# Side-chain swaps in a nanobody against a DUF2750 protein

The target, a DUF2750 domain-containing protein from Bacillales: MKLIKQFILKRPAEKRLTYFYAMVVTDEQVWLLRDKNNGDLLLLEDEGEYHFLLPVWPSRSFAEIEAAKIDHNSYEAFNVPLTTFLDDILVDIENDRGIAVIFPNGKDSNIQSRDEIKEMIRNL

The starting nanobody (VHH): QLQLVESGGGLVQAGGSMRLSCAASGTITSYHMGWHRQAPGKQRELVAKIFLDNSVYDDSVKGRFTISRDNTKNTVYLQMNSLKVEDTAVYYCAAKKSWFGDFDYWGQGTQVTVSS

Here is the predicted structure of the unmutated complex.
């Protein structure tokens, strides 16, 4: 793993959120984790108000780093267009009382609603 | 109501190839499309699933089977190569709209029999 990626991973959640937005607007892609065999999205338990959390990353390599911490044999990274993420995935997630968690690193993260993400992207 | 009709099944020798087709009654572009199979005495299992440019395969068929779709023809394919006797099953085409939950639409199935 390159030193630059380790530096970004160690930054506070607010800085990783900013990095996430810059990357996904530029690349027009969002990276997620799915079960290798059935394609089900990786979802995390939330002890708070949400039914579950959908973790997302700005690149394949960042998603793969986090997959290895969870279960390196069961999950793989895959990408979707930003429009698919906003208009299909997050709609389904929030209808089931879930929410996106942006660029988690195992220590902290930011939760972002579909509306918050859309507003932020509009202002870039 | 989306309708799905499988075709292309039959008898094939082990090591051979076969291509299954699934014709849909309407537009499939925004659907998750899948192939499942059920062998005698076993539970139905997912073989392959495709959404947009992303596909996933059961470990037992990786490298041998390829799922593909032609949205202009509303058709999904399963190319099956290096067939084994254990691939013998009824193969079902299925579709769902949501990322969560079970597949909503199912075909009637097509029999694939692999002889040694």
């Amino acid at each position: 793993m390159k030193l630059i990626k380790q530096f970004i991973l160690k930054r506070p959640a607010e800085k990783r959120l900013t990095y996430f937005y810059a990357m996904v607007v530029t690349d027009e892609q969002v990276w997620l984790l799915r079960d290798k065999n059935n394609g089900d999205l990786l979802l995390l338990e939330d002890e708070g108000e949400y039914h579950f959390l959908l973790p997302v990353w700005p690149s394949r390599s960042f998603a793969e780093i986090e997959a290895a911490k969870i279960d390196h044999n069961s999950y793989e990274a895959f990408n979707v267009p930003l429009t698919t993420f906003l208009d299909d995935i997050l709609v389904d997630i929030e209808n089931d009382r879930g929410i996106a968690v942006i660029f988690p690193n195992g220590k902290d993260s930011n939760i972002q609603s579909r509306d918050e993400i859309k507003e932020m992207i509009r202002n870039l | 109501q989306l309708q799905l009709v499988e075709s292309g099944g039959g008898l094939v020798q082990a090591g051979g190839s076969m291509r299954l087709s699934c014709a849909a009654s309407g537009t499939i572009t925004s659907y998750h499309m899948g192939w499942h199979r059920q062998a005698p005495g076993k539970q139905r299992e997912l073989v392959a699933k495709i959404f947009l440019d992303n596909s996933v395969y059961d470990d037992s068929v990786k490298g041998r089977f390829t799922i593909s779709r032609d949205n202009t023809k509303n058709t999904v394919y399963l190319q099956m190569n290096s067939l084994k006797v254990e691939d013998t099953a009824v193969y079902y085409c299925a579709a769902k709209k949501s990322w969560f939950g079970d597949f909503d639409y199912w075909g009637q199935g097509t029999q694939v029999t692999v002889s040694s």

All structures and binding effects described here were computed, and none was measured. Residues are numbered sequentially along each chain, without an antibody scheme.

The site combined nonpolar target residues (L41, L43, F52, F78, I89 and I93) with helical aspartates (D88, D92 and D96) and a polar stretch from R34 to D40. The binder's CDR3 placed W99 and F100 against the nonpolar group. Its CDR2 met the polar stretch through K49, S55 and V56, and reached target T84 through F51 and L52. Each mutant was made from the current lead, the best design up to that point, and compared with it.

## CDR2 and the neighbouring CDR1

The first mutant, F51Y, came out ahead of the starting design in the prediction. The phenylalanine had rested against target T84, whereas the tyrosine hydrogen-bonded to target D88. Tyrosine keeps the ring and adds a donor suited to a carboxylate, which probably outweighed the loss of a hydrogen bond from binder N54 to the backbone of target N79. This mutant became the current lead.

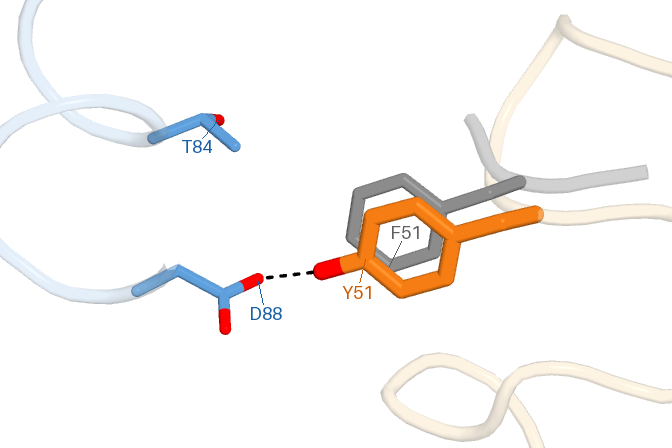
F51Y beside target T84 and D88, with the old side chain in gray, the new one in orange and target residues in blue. Only one of the repeated predictions is pictured each time, with dashes for its possible hydrogen bonds; some don't hold up in repeat predictions, and the text doesn't count them.

H32S, in CDR1, was predicted to bind far worse and was dropped. The histidine had made no consistent contact with the target, yet with serine the nanobody could not be placed reliably. The contacts did not explain this, although the histidine may have supported the binding loops from within.

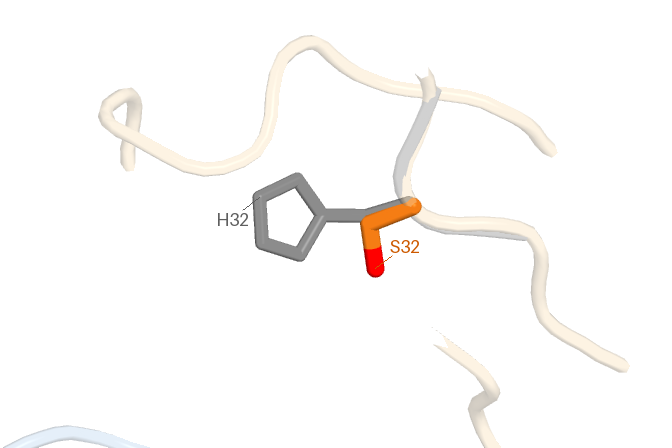
H32S, laid onto the earlier design's pose, with no target residue near enough to draw.

With V56N in CDR2, the design fell behind in the prediction, so valine stayed. It had lain against target R34, N37, N38 and G39, while the mutant had no dependable binding geometry. Even polar residues offer backbone and methylene surfaces for packing, and a compact, branched valine may have fitted these better than an amide that is costly to strip of water.

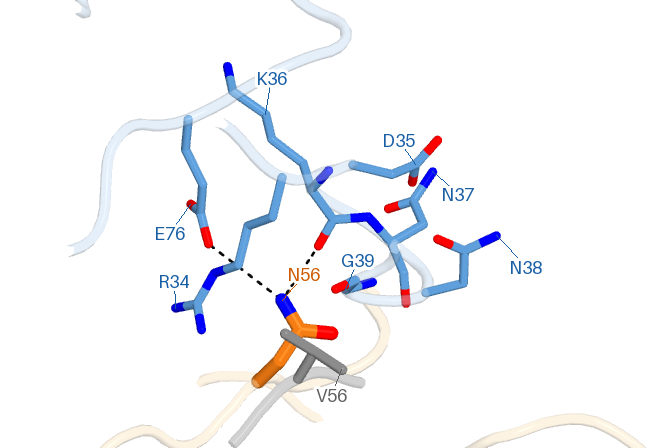
V56N with target R34 through G39 and E76.

The swap Y51R left predicted binding about level. Arginine replaced the hydrogen bond to target D88 with a salt bridge. Elsewhere, binder K96 paired with target D40, and binder K49 and W99 gained packing against target G39 and D88, respectively. These additions brought no net benefit, suggesting that either a neutral or a charged donor could satisfy the aspartate. The current lead kept Y51.

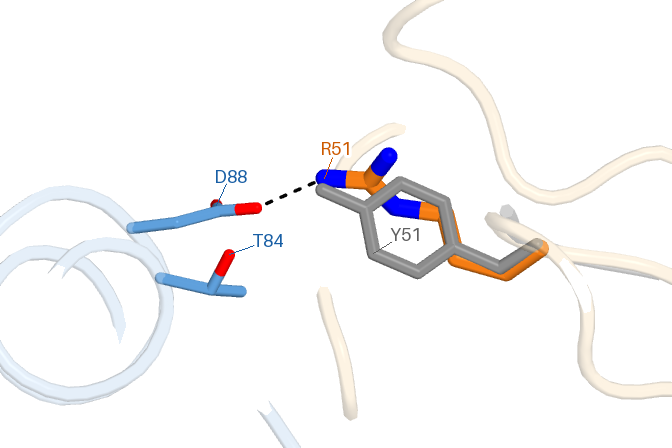
Y51R beside target T84 and D88.

A double mutant, S55T with D58R, was expected to be a stronger binder, and both swaps were carried forward. Binder S55 had only grazed target R34, whereas T55 hydrogen-bonded to it through the backbone. Position 58 merely brushed target N37 before and after.

Packing shifted nearby: binder K49 settled against target G39, and binder Y51 and W99 against target D88. Binder V56 lost target N37 and N38, and binder F100 lost target L43. Threonine may have steadied the backbone, or removing an aspartate may have helped near an acidic site, but neither swap could be credited alone.

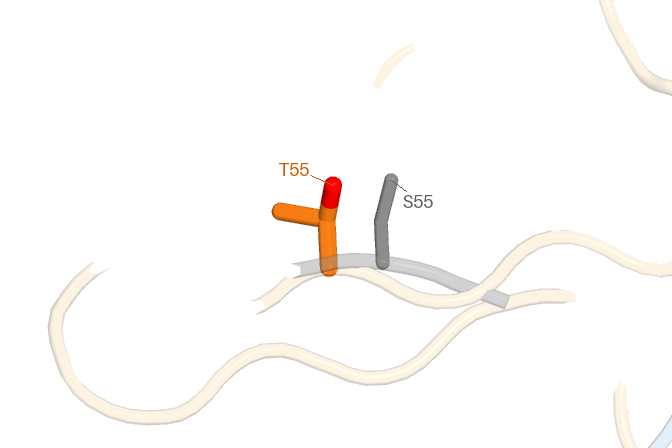
S55T, with no target residue near enough to draw.

## CDR3 on the nonpolar patch, and the CDR2 rim

Together, K97Y and W99H came out far behind in the prediction and were discarded. Binder K97 had scarcely reached target D92. W99 had packed against target L41, D88 and I89, hydrogen-bonded to D88, and bonded through its own backbone to D92. The mutant gave no trustworthy pose. Losing the large indole ring was a plausible cause, though the pair did not isolate it.

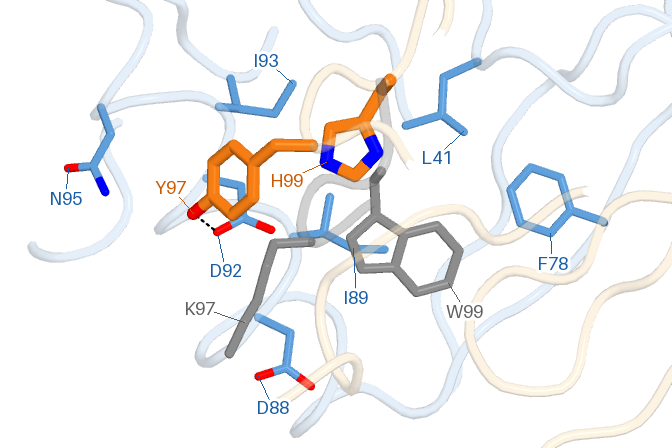
W99H and K97Y with target L41, F78, D88, I89, D92, I93 and N95.

On its own, W99Y was predicted to bind much worse, and tryptophan was retained. Tyrosine preserved the packing against target L41, D88 and I89 and the hydrogen bonds to D88 and D92. It even added packing against target D92, to which binder S98 also gained a hydrogen bond. The contacts therefore did not account for the loss. A smaller ring can touch the same neighbours while filling the space less completely, which may have happened here.

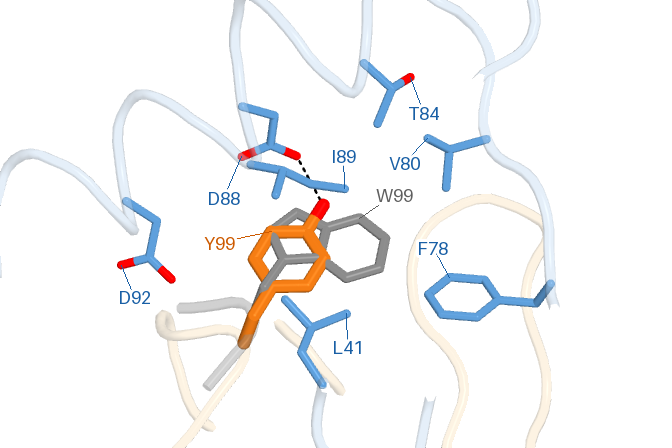
W99Y among target L41, F78, V80, T84, D88, I89 and D92.

R58G made little difference to the prediction, and R58 stayed in the current lead. Both residues only skimmed target N37, while the mutant gained hydrogen bonds from binder N54 to target R34 and from binder K62 to the backbone of target K36. Arginine itself thus seemed dispensable. The earlier gain could have come from T55, from removing D58, or from both.

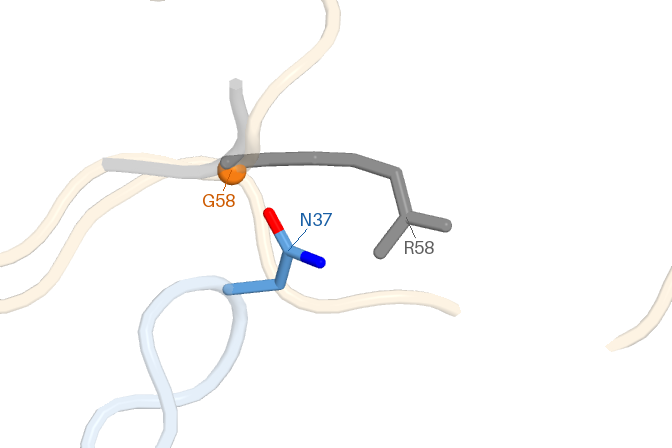
R58G beside target N37.

The F100G mutant was expected to be a far weaker binder and was set aside. The phenylalanine had covered target F52, D92, I93 and D96, and without it no convincing complex emerged. Glycine removes the side chain and loosens the backbone, so both lost packing and a floppier CDR3 could have contributed.

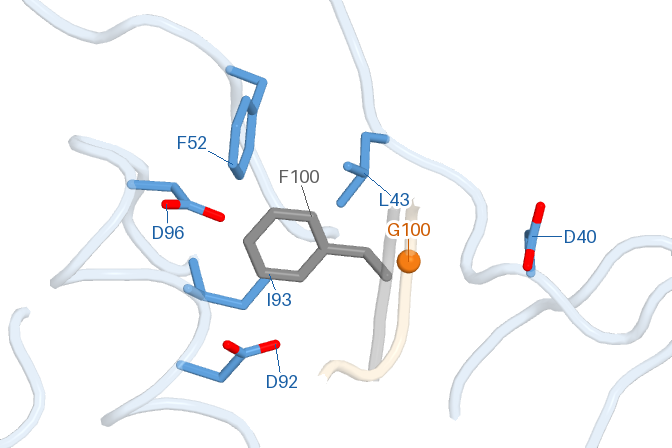
F100G with target D40, L43, F52, D92, I93 and D96.

At the same position, F100L was predicted to bind better and entered the current lead. Leucine kept the packing against target F52, I93 and D96 but gave up D92, and binder W99 lost its hydrogen bond to target D88. Read alongside glycine, this suggested that the position needed nonpolar bulk but no aromatic ring. Leucine may have fitted more comfortably between the aspartates, though the contacts alone showed no gain.

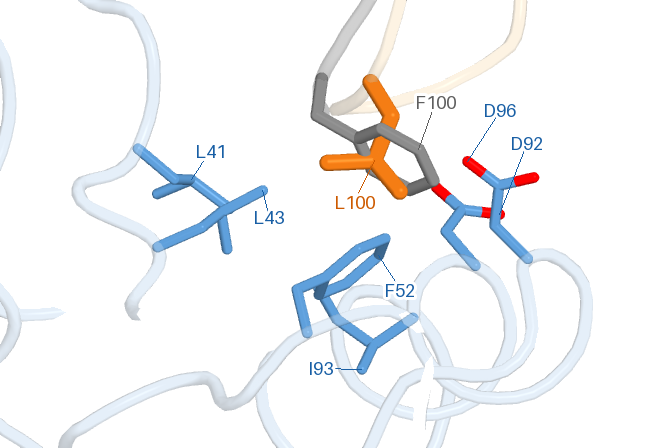
F100L with target L41, L43, F52, D92, I93 and D96.

## Across the CDR2 and CDR3 face

Combining N54Y with W99L put the design far behind in the prediction, and neither swap was kept. Binder N54 had hydrogen-bonded to target R34 and leaned on target F78. W99 had also lain against that phenylalanine, along with target L41, D88 and I89. The mutant's placement was uncertain. Leucine probably could not span the surface that tryptophan covered, but the bulkier residue at 54 may have shared the blame.

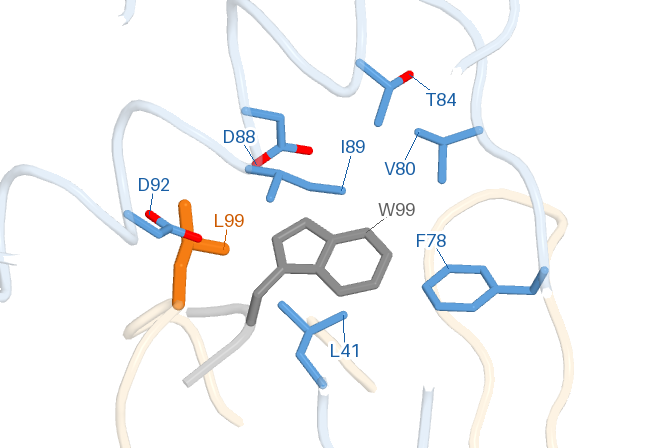
W99L, laid onto the earlier design's pose, with target L41, F78, D88, I89 and neighbours.

K49T with S98K was predicted to bind far worse, leaving the current lead unchanged. Binder K49 had hydrogen-bonded to the backbone of target N38, packed against G39 and formed a salt bridge with D40. The shorter threonine held no lasting contact. At binder position 98, lysine pressed against target D92, which serine had hardly touched. The lost salt bridge was a tempting explanation, but this mutant could not separate the two swaps.

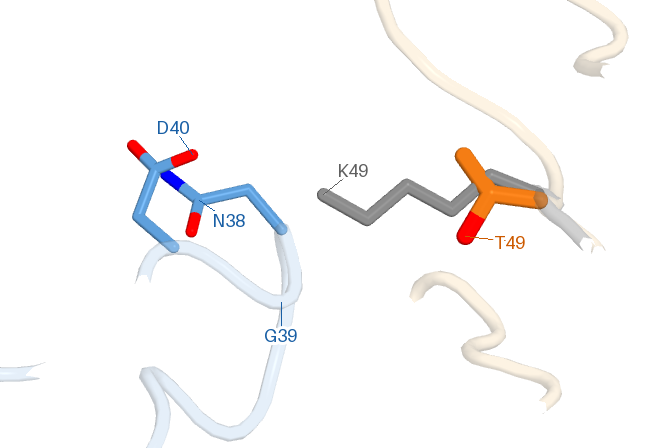
K49T beside target N38, G39 and D40.

W99Y, now alongside L100, again came out far behind in the prediction and was not adopted. Tyrosine kept the packing against target L41, D88 and I89 and the backbone hydrogen bond to D92, but it did not reach target F78. The result in both backgrounds supported the inference that the indole's size and shape mattered.

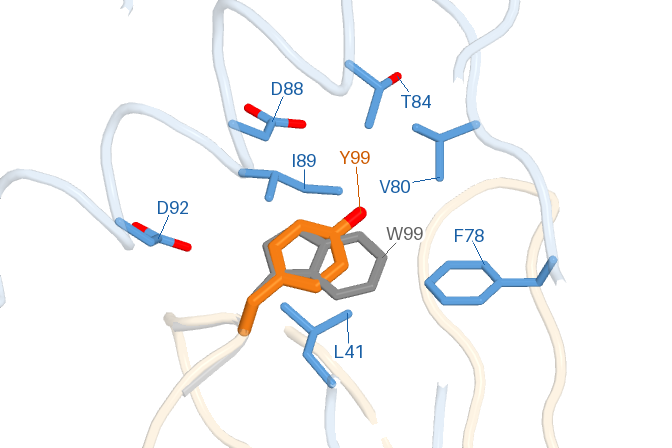
W99Y with target L41, F78, V80, T84, D88, I89 and D92.

The single swap K49S was expected to bind about as well as the current lead, which kept its lysine. Serine gave up the contacts with target N38, G39 and D40 at no evident cost. Exposed salt bridges often contribute little, because water solvates the separated charges well. The earlier double mutant's loss therefore more likely involved S98K, threonine specifically, or their combination.

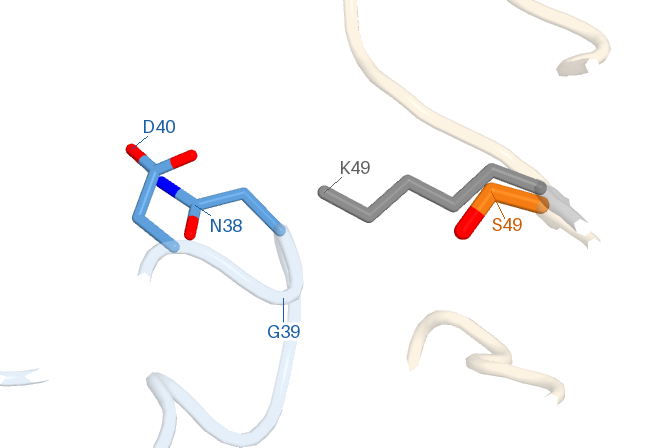
K49S beside target N38, G39 and D40.

Pairing N54T with W99Y gave a much weaker predicted binder, which was discarded. No reliable pose showed what became of the contacts from binder N54 to target R34 and F78, or of the packing at position 99. Since W99Y had been very costly alone, this mutant said little about threonine at 54.

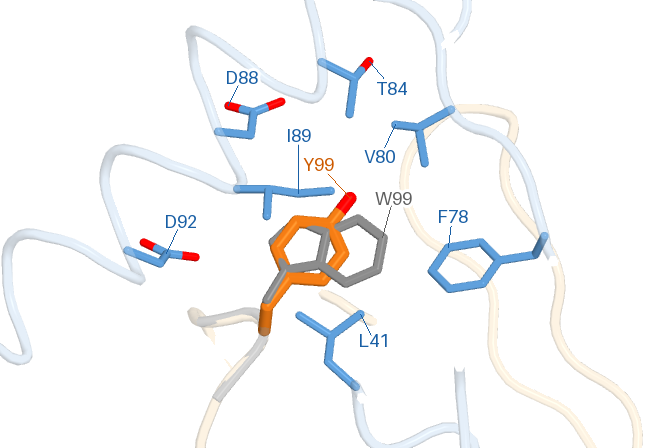
W99Y against target L41, F78, D88, I89 and neighbours.

The mutant carrying V56Y and W99K also fell far behind in the prediction and was dropped. Binder V56 had sat against target R34 and G39, and W99 across the nonpolar patch, but the mutant could not be positioned with confidence. Lysine might seem suited to target D88 and D92, yet it offers no broad face for L41, F78 and I89. Tyrosine may also have crowded position 56, and the two effects remained unresolved.

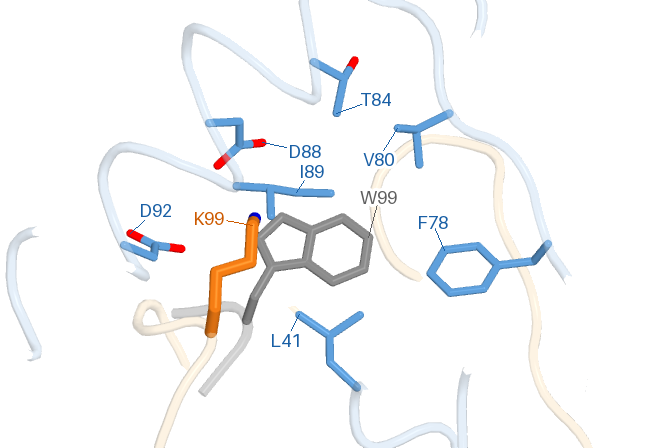
W99K, laid onto the earlier design's pose, with target L41, F78, D88, I89, D92 and neighbours.

S98N was predicted to bind worse, so serine remained. Asparagine packed against target D92, where serine had made only glancing contact. Binder W99 regained its hydrogen bond to target D88, but binder K49 lost its salt bridge to target D40 and binder N54 its packing against target F78. A larger residue at 98 may have nudged the interface out of place, which would also fit the mutant containing S98K.

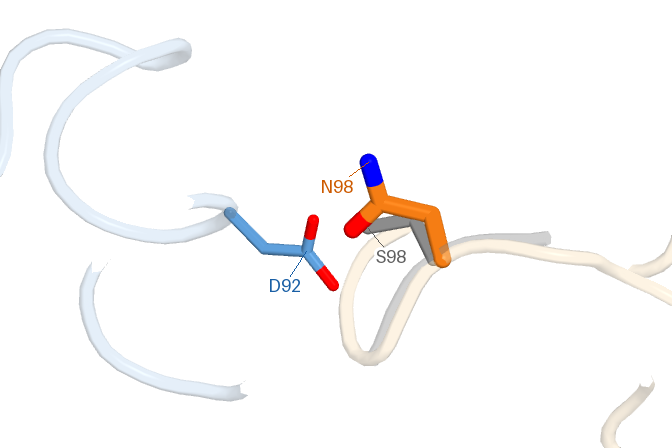
S98N beside target D92.

## The whole interface

The best design carried F51Y, S55T, D58R and F100L. It was predicted to bind far better than the start, with moderate confidence in its modelled interface.

Its sequence: QLQLVESGGGLVQAGGSMRLSCAASGTITSYHMGWHRQAPGKQRELVAKIYLDNTVYRDSVKGRFTISRDNTKNTVYLQMNSLKVEDTAVYYCAAKKSWLGDFDYWGQGTQVTVSS

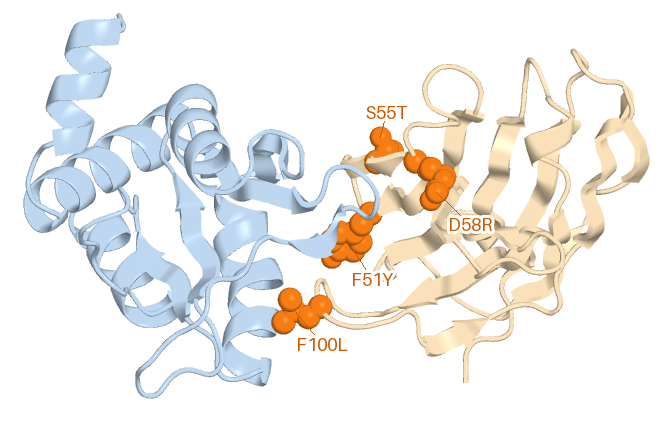
The final complex, with the target in pale blue, the binder in pale orange and side chains that differ from the start as orange spheres.

The predictions favored a binder anchored by CDR3, with tryptophan at 99 across target L41, F78 and I89, and a nonpolar residue at 100 against target F52 and I93, leucine being the best tried. In CDR2 they favored a hydrogen-bond donor at 51 facing target D88, valine at 56 against target R34 and G39, and threonine at 55 together with a non-acidic residue at 58. Binder position 49 tolerated serine, and 58 tolerated glycine.

The predictions argued against replacing binder W99, even with another aromatic, and against glycine at 100, asparagine at 56 or a larger residue at 98. They also favored keeping binder H32, although it made no steady contact with the target.